# Editing a minibinder against a DUF4268 protein

The target is a DUF4268 domain-containing protein from Bacteroidota, possibly one domain of a longer chain.

Target sequence: MYSKTEAAQLRQAFWTAFGQYMQPVPNAEGLPTNWVNYKTGLKHVYFRLHADTRRATVSIDITHADAGLRELFFEQFRELCTMLEETTGETWIWEADSADEYGKPISRIYQELTPVNMFSREDWPRLISFFKPRIVALDEFWSTAQYAFDELR

The site was mostly helical. The target's Leu80, Met83, Thr144, Ala145, Tyr147 and Ala148 offered a largely nonpolar surface, accompanied by the acidic Glu29, Glu79, Glu86 and Asp150. A 66-residue minibinder met it mainly through helices 1 and 3.

Starting design: DRRRRERDRERAAFSELFRLYFRYRGNADAFAQAFEEYLAESGSSMSRKAQRLKDFMLALAKAAEQ

Predicted starting complex, target first:
């Protein structure tokens, strides 16, 4: 059992360790990038890595406050489903109606690892093995797929 | 510089590929012809990555015709 302070410190330690582990990994353009806080270049569209006491996720989060815009972007990603699956080698879970950690409505396209606990250091290798290939594959996908959104920018 | 112009051309090709793919959805021949016309008009050669994207889109368009 961890206090709130110990949990916050452990969470920070994990993301610091992951960030350091990923630092030498180039993106699809051969350039350095921030894998922990990935920048898609598109407002309200985020690639997010998440972990807690029960699970980990890698997600595409579509966070427009306007539900119509959120649906428009979600449907555009839907047109890219085959490209996403071919590039990542996996199927993804599509949730048009989801919520972020604050309860705000979002759309989410994700993969999940469960059970896993980021507050157990013995699970950290499983978390890294889950996150690294998937965020690298999302970047490869995005290196071309982002241009499907040029008319929506 | 020269590298920036090459990257800009590649990104423009990606954008045009997506625009044409969505416009000619389910019509592989129209898609392929329209992109060949774009290349001819621009005087551009296709990067390896753009060629792979085109080939992938062509396969998807052909599948959609069935």
């Amino acid at each position: 059992m961890y206090s709130k302070t110990e949990a916050a410190q452990l969470r920070q330690a994990f993301w610091t360790a992951f960030g350091q582990y990923m630092q030498p990994v180039p993106n699809a353009e051969g350039l350095p990038t921030n894998w922990v806080n990935y920048k898609t270049g598109l407002k309200h569209v985020y690639f997010r890595l998440h972990a807690d006491t029960r699970r980990a996720t890698v997600s595409i989060d579509i966070t427009h406050a306007d539900a119509g815009l959120r649906e428009l972007f979600f449907e555009q990603f839907r047109e890219l489903c085959t490209m996403l699956e071919e590039t990542t080698g996996e199927t993804w879970i599509w949730e048009a109606d989801s919520a972020d950690e604050y309860g705000k409505p979002i759309s989410r396209i994700y993969q999940e690892l469960t059970p896993v606990n980021m507050f157990s250091r013995e699970d950290w290798p499983r978390l890294i093995s889950f996150f690294k290939p998937r965020i690298v594959a999302l970047d490869e996908f995005w290196s071309t797929a982002q241009y499907a959104f040029d008319e929506l920018r | 510089d020269r590298r920036r112009r090459e990257r800009d051309r590649e990104r423009a090709a990606f954008s045009e590929l997506f625009r044409l793919y969505f416009r000619y959805r389910g019509n592989a021949d129209a898609f392929a012809q329209a992109f060949e016309e774009y290349l001819a008009e621009s005087g551009s050669s296709m990067s390896r990555k753009a060629q792979r994207l085109k080939d992938f889109m062509l396969a998807l368009a052909k599948a959609a015709e069935q």

All structures and binding outcomes here were computed, and none was checked by experiment. Each variant was compared with the working design, meaning the best so far.

## Ala63→Lys

Ala63→Lys, in binder helix 3, weakened the modelled interaction. Alanine had made no steady contact, whereas lysine formed a salt bridge with the target's Glu86. The contacts did not explain the decline, but an added charge pair evidently guaranteed nothing.

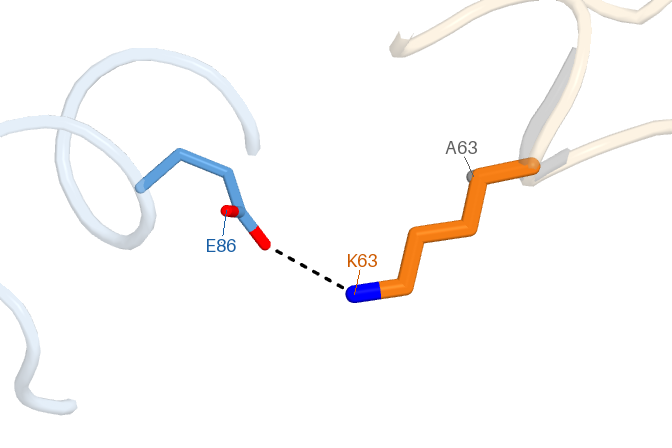
Ala63→Lys near the target's Glu86, with the old binder laid onto the new pose (old side chain gray, new orange, target residues blue). Dashes in these pictures mark polar contacts in a single prediction; some don't hold up in repeat predictions, and the text doesn't count them.

## Phe56→Leu

Predicted binding held about level with Phe56→Leu in helix 3. The ring had rested against the target's Thr82, Met83 and Glu86, while the smaller leucine reached only Met83. That hydrophobic contact apparently sufficed here, but the working design kept phenylalanine.

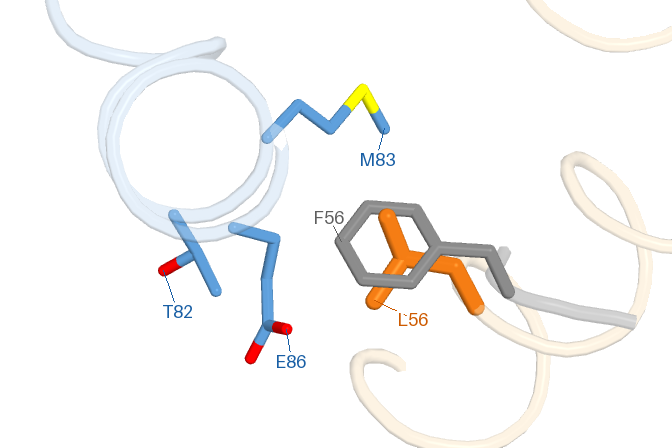
Phe56→Leu with the target's Thr82, Met83 and Glu86.

## Phe18→Met

Phe18→Met was predicted to diminish binding sharply. From helix 1, phenylalanine had nestled among the target's Leu80, Met83, Thr144, Ala145, Tyr147 and Ala148. Methionine left no reliable binding pose, suggesting that a flexible hydrophobic chain could not replace the broad, rigid ring.

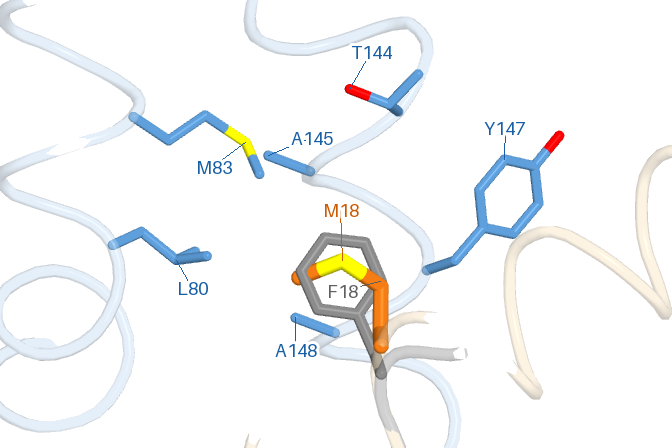
Phe18→Met with the target's Leu80, Met83, Thr144, Ala145, Tyr147 and Ala148.

## Phe18→Ile

With Phe18→Ile, the modelled interaction became far weaker, and the binder could not be placed with confidence. Isoleucine branches near the backbone and probably could not fill the space the ring had occupied.

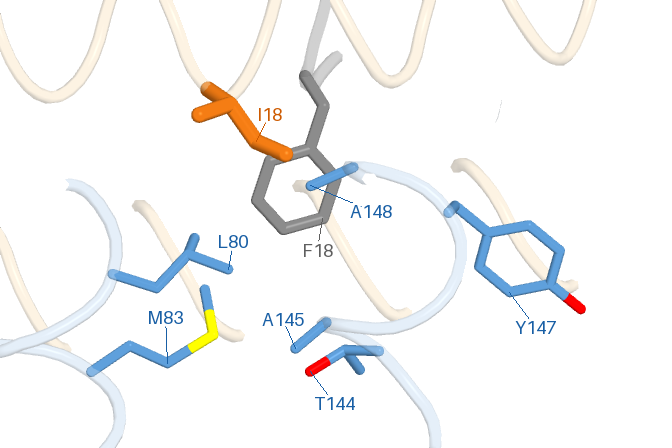
Phe18→Ile amid target residues including Leu80, Met83 and Tyr147.

## Leu53→Trp

A large drop in predicted binding followed Leu53→Trp in helix 3. Like leucine, tryptophan touched the target's Met83 and Thr144, but its bulk may have displaced the binder. The binder's Arg11 traded a hydrogen bond to the target's Tyr147 for a salt bridge with Asp150, close to the like-charged Arg153, and binder Phe22 left target Ala148.

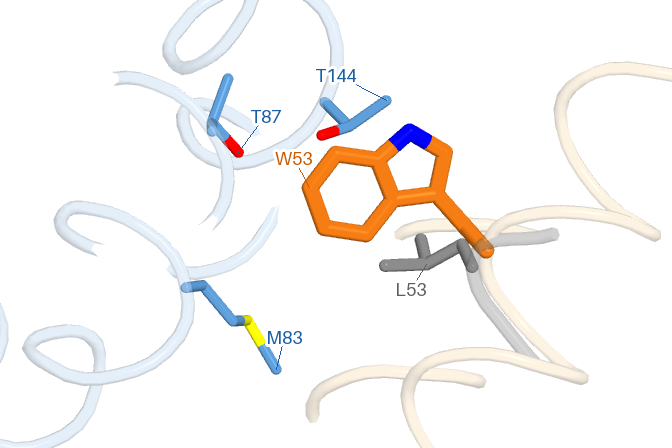
Leu53→Trp with the target's Met83, Thr87 and Thr144.

## Leu53→Phe

Leu53→Phe made the modelled interaction weaker. Contact with the target's Met83 and Thr144 survived, but the binder's Arg11 switched partners as before, and its Lys49 lost hold of the target's Ser143 and Thr144. Even this smaller ring seemed to fit less well than leucine.

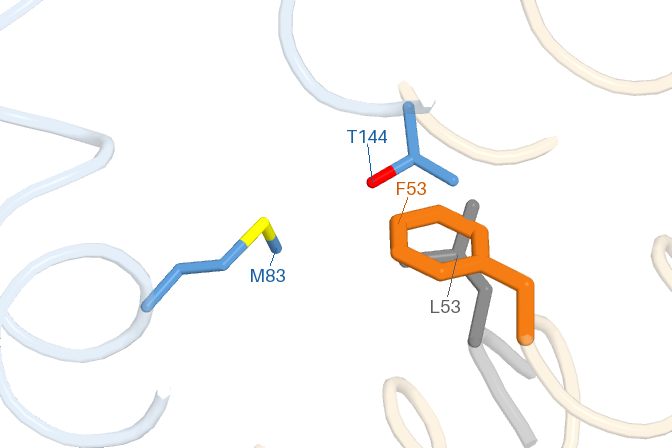
Phe replacing binder Leu53 beside the target's Met83 and Thr144.

## Phe18→Val

Phe18→Val was predicted to diminish binding greatly. No dependable pose emerged, plausibly because valine was too short to span the target surface between Met83 and Tyr147.

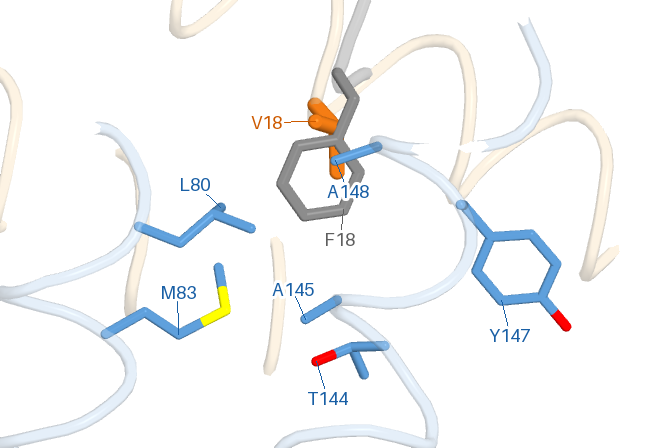
Phe18→Val amid target residues including Met83, Thr144 and Tyr147.

## Phe18→Pro

The modelled interaction was much weaker after Phe18→Pro, and the pose was again uncertain. Proline removed the aromatic ring and, lacking a backbone amide hydrogen, may also have disturbed helix 1.

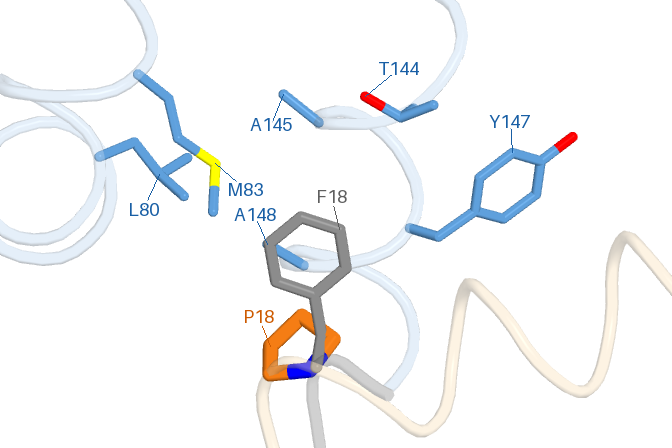
Phe18→Pro, with the variant laid onto the earlier design's pose, near target residues including Leu80, Met83 and Tyr147.

## Arg25→His

Predicted binding fell with Arg25→His, in a binder loop. Arginine had formed a salt bridge with the target's Glu79, whereas histidine found no lasting partner. Being shorter and mostly uncharged, it was probably a poor match for that acid.

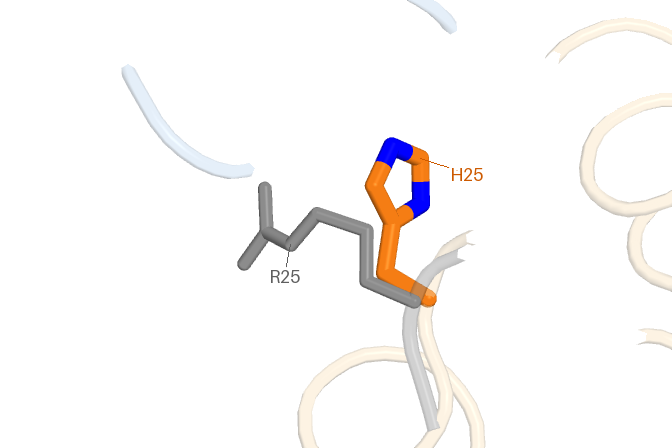
Arg25→His, with the old binder laid onto the new pose and no target residue close enough to draw.

## Lys49→Trp

Lys49→Trp, in helix 3, greatly weakened the modelled interaction. Lysine had hydrogen-bonded to the target's Ser143 and lain against Thr144. Tryptophan yielded no trustworthy pose, perhaps because this spot suited a slender chain with a polar tip.

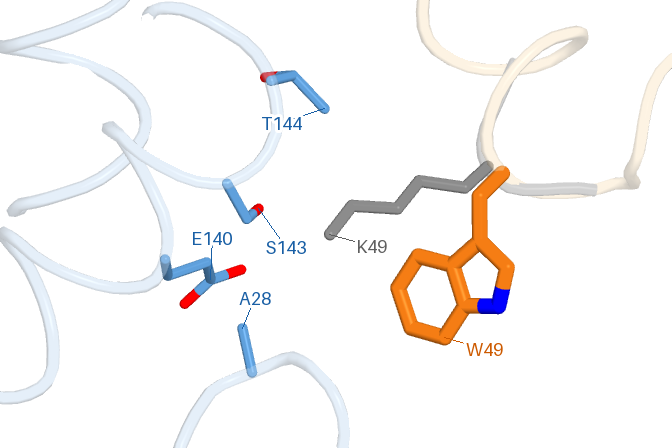
Lys49→Trp with the target's Ala28, Glu140, Ser143 and Thr144.

## Leu53→Tyr

Leu53→Tyr brought a steep loss in predicted binding. Leucine's packing against the target's Met83 and Thr144 gave way to an uncertain pose. As with the other rings tried here, crowding was a likely cause, possibly worsened by a hydroxyl in nonpolar surroundings.

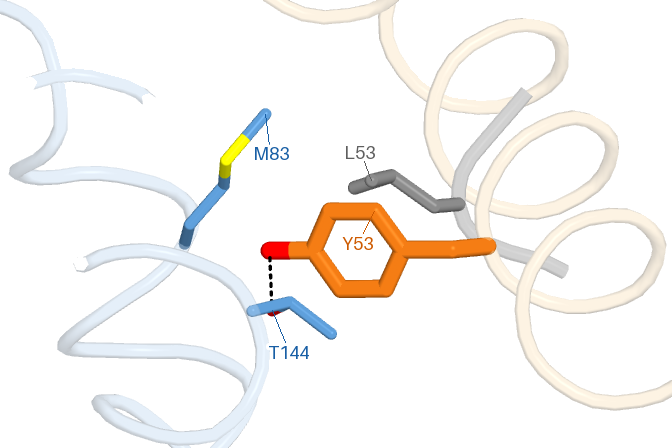
Leu53→Tyr with the target's Met83 and Thr144.

## Phe14→Met

Phe14→Met, in helix 1, was predicted to boost binding and entered the working design. Methionine kept the ring's contacts with the target's Thr144 and Tyr147, and its flexibility may have eased the fit. Elsewhere, binder Leu60 reached target Met83, and binder Lys49 moved its hydrogen bond to the backbone of target Ser143. Some contacts were lost too, including binder Arg11's hydrogen bond to Tyr147, so no single contact explained the gain.

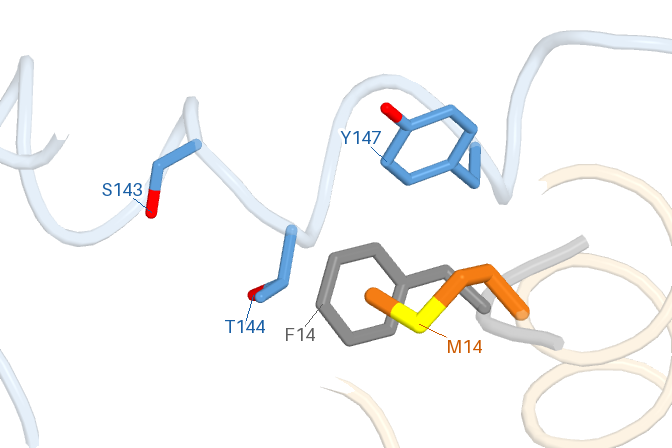
Phe14→Met with the target's Ser143, Thr144 and Tyr147.

## Phe22→Ile

The modelled interaction grew stronger with Phe22→Ile, also in helix 1, and the edit was carried forward alongside Met14. In the working design, the ring had touched the target's Glu79, Leu80 and Ala148. Isoleucine gave up Ala148, while binder Met57 gained contact with target Met83. The more compact side chain may have let the helices settle better.

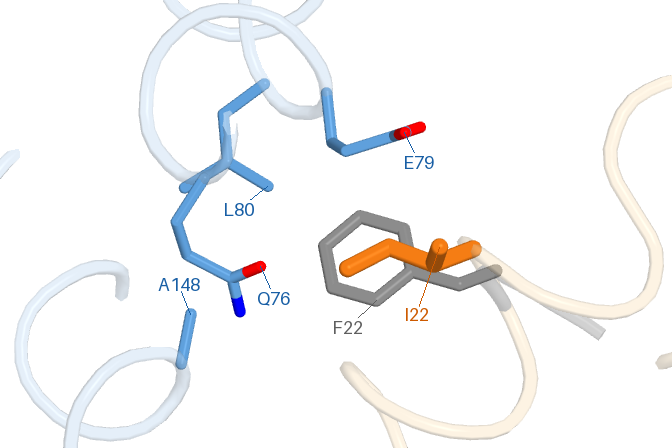
Phe22→Ile with the target's Gln76, Glu79, Leu80 and Ala148.

## Leu53→Ala

Leu53→Ala left the modelled interaction far weaker. Leucine had by now been leaning on the target's Thr144, which alanine could not steadily reach, and binder Leu60 also lost target Thr82. Together with the aromatic variants, this suggested a space sized for leucine, easily overfilled or underfilled.

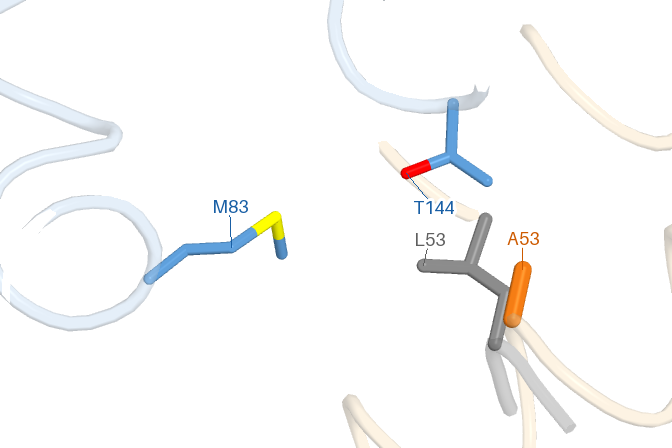
Leu53→Ala with the target's Met83 and Thr144.

## Tyr21→Trp

Tyr21→Trp, in helix 1, was predicted to diminish binding. Both rings lay against the target's Met83, but the binder's Arg25 lost a hydrogen bond to the backbone of target Glu79. The larger ring may have nudged that arginine aside.

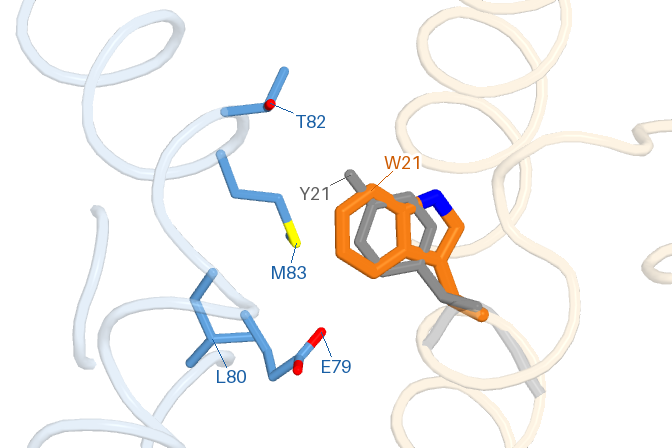
Tyr21→Trp with the target's Glu79, Leu80, Thr82 and Met83.

## Phe56→Leu with Met14 and Ile22 present

On this working design, Phe56→Leu weakened the modelled interaction. Phenylalanine had packed against the target's Met83 and Glu86, which leucine only grazed, although binder Leu53 gained Met83. The same edit had been neutral when leucine still held Met83, so its cost appeared to depend on the rest of the interface.

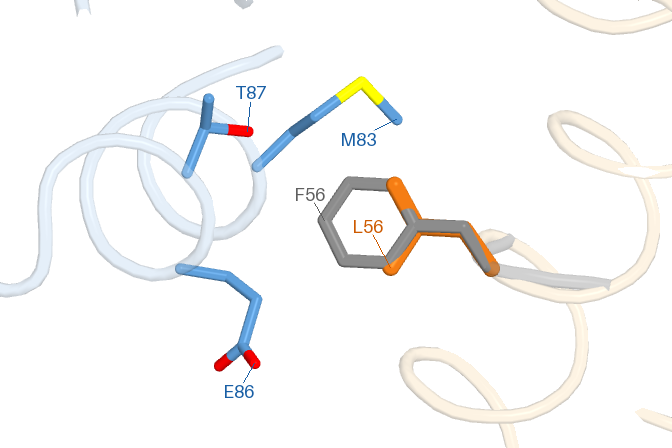
Phe56→Leu with the target's Met83, Glu86 and Thr87.

## Ser15→Val

Ser15→Val, in helix 1, left predicted binding essentially unchanged, and serine stayed. A hydrogen bond to the backbone of the target's Tyr147 was replaced by packing against Tyr147 and Asp150, seemingly an even trade.

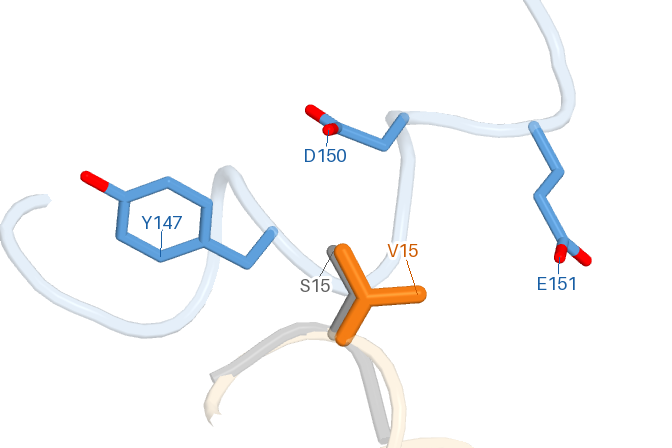
Ser15→Val with the target's Tyr147, Asp150 and Glu151.

## Arg52→Lys

The modelled interaction was about as strong after Arg52→Lys in helix 3, and the edit was not adopted. Neither residue held a steady target contact, and the positive charge was conserved. Binder Arg25 lost its hydrogen bond to the backbone of target Glu79 without evident cost.

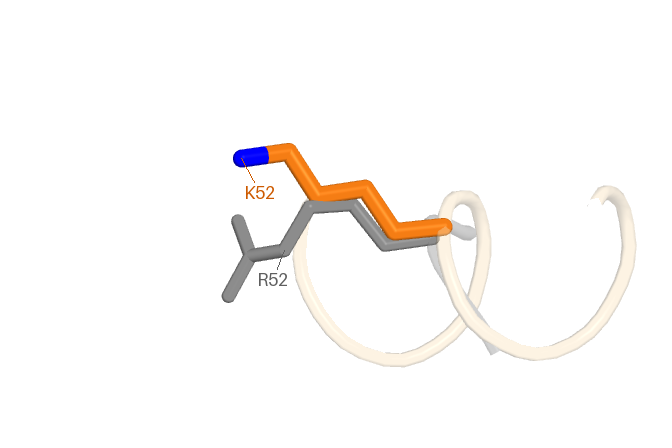
Arg52→Lys, with no target residue close enough to draw.

## The resulting design

The best design carried Phe14→Met and Phe22→Ile. Its interface was confidently modelled, and its predicted binding was far stronger than that of the start.

Final design: DRRRRERDRERAAMSELFRLYIRYRGNADAFAQAFEEYLAESGSSMSRKAQRLKDFMLALAKAAEQ

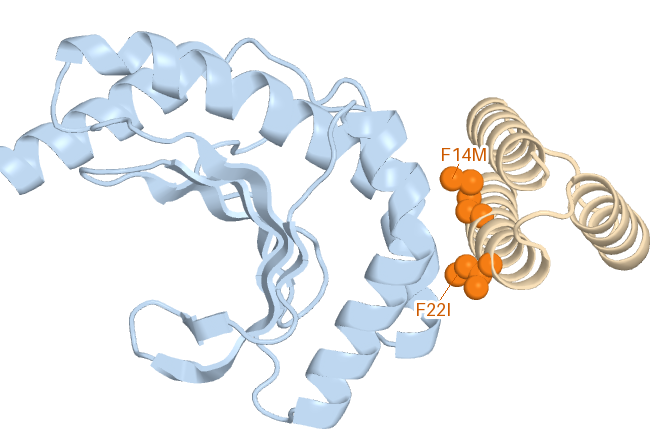
The whole final complex, with the target pale blue, the binder pale orange and the side chains that differ from the start as orange spheres.

## What this target wants from a binder

The predictions favored a closely fitted hydrophobic center. Binder Phe18 anchored it among the target's Leu80, Met83, Thr144, Ala145, Tyr147 and Ala148, and no replacement tried was tolerated. Position 53 called for leucine against target Thr144. At binder positions 14 and 22, methionine and isoleucine were preferred to phenylalanine. The binder's Tyr21, Phe56, Met57 and Leu60 gathered around target Met83, though the last two were never varied.

Around that center, the predictions favored long, positive side chains: binder Arg25 paired with target Glu79, and binder Lys49 reaching target Glu29 and Ser143. Binder positions 15 and 52 accepted the substitutions tried.

The modelled results argued against removing the ring at binder position 18, placing an aromatic or alanine at 53, and introducing tryptophan at 21 or 49. They also disfavored histidine at 25, lysine at 63 and, once Met14 and Ile22 were present, leucine at 56.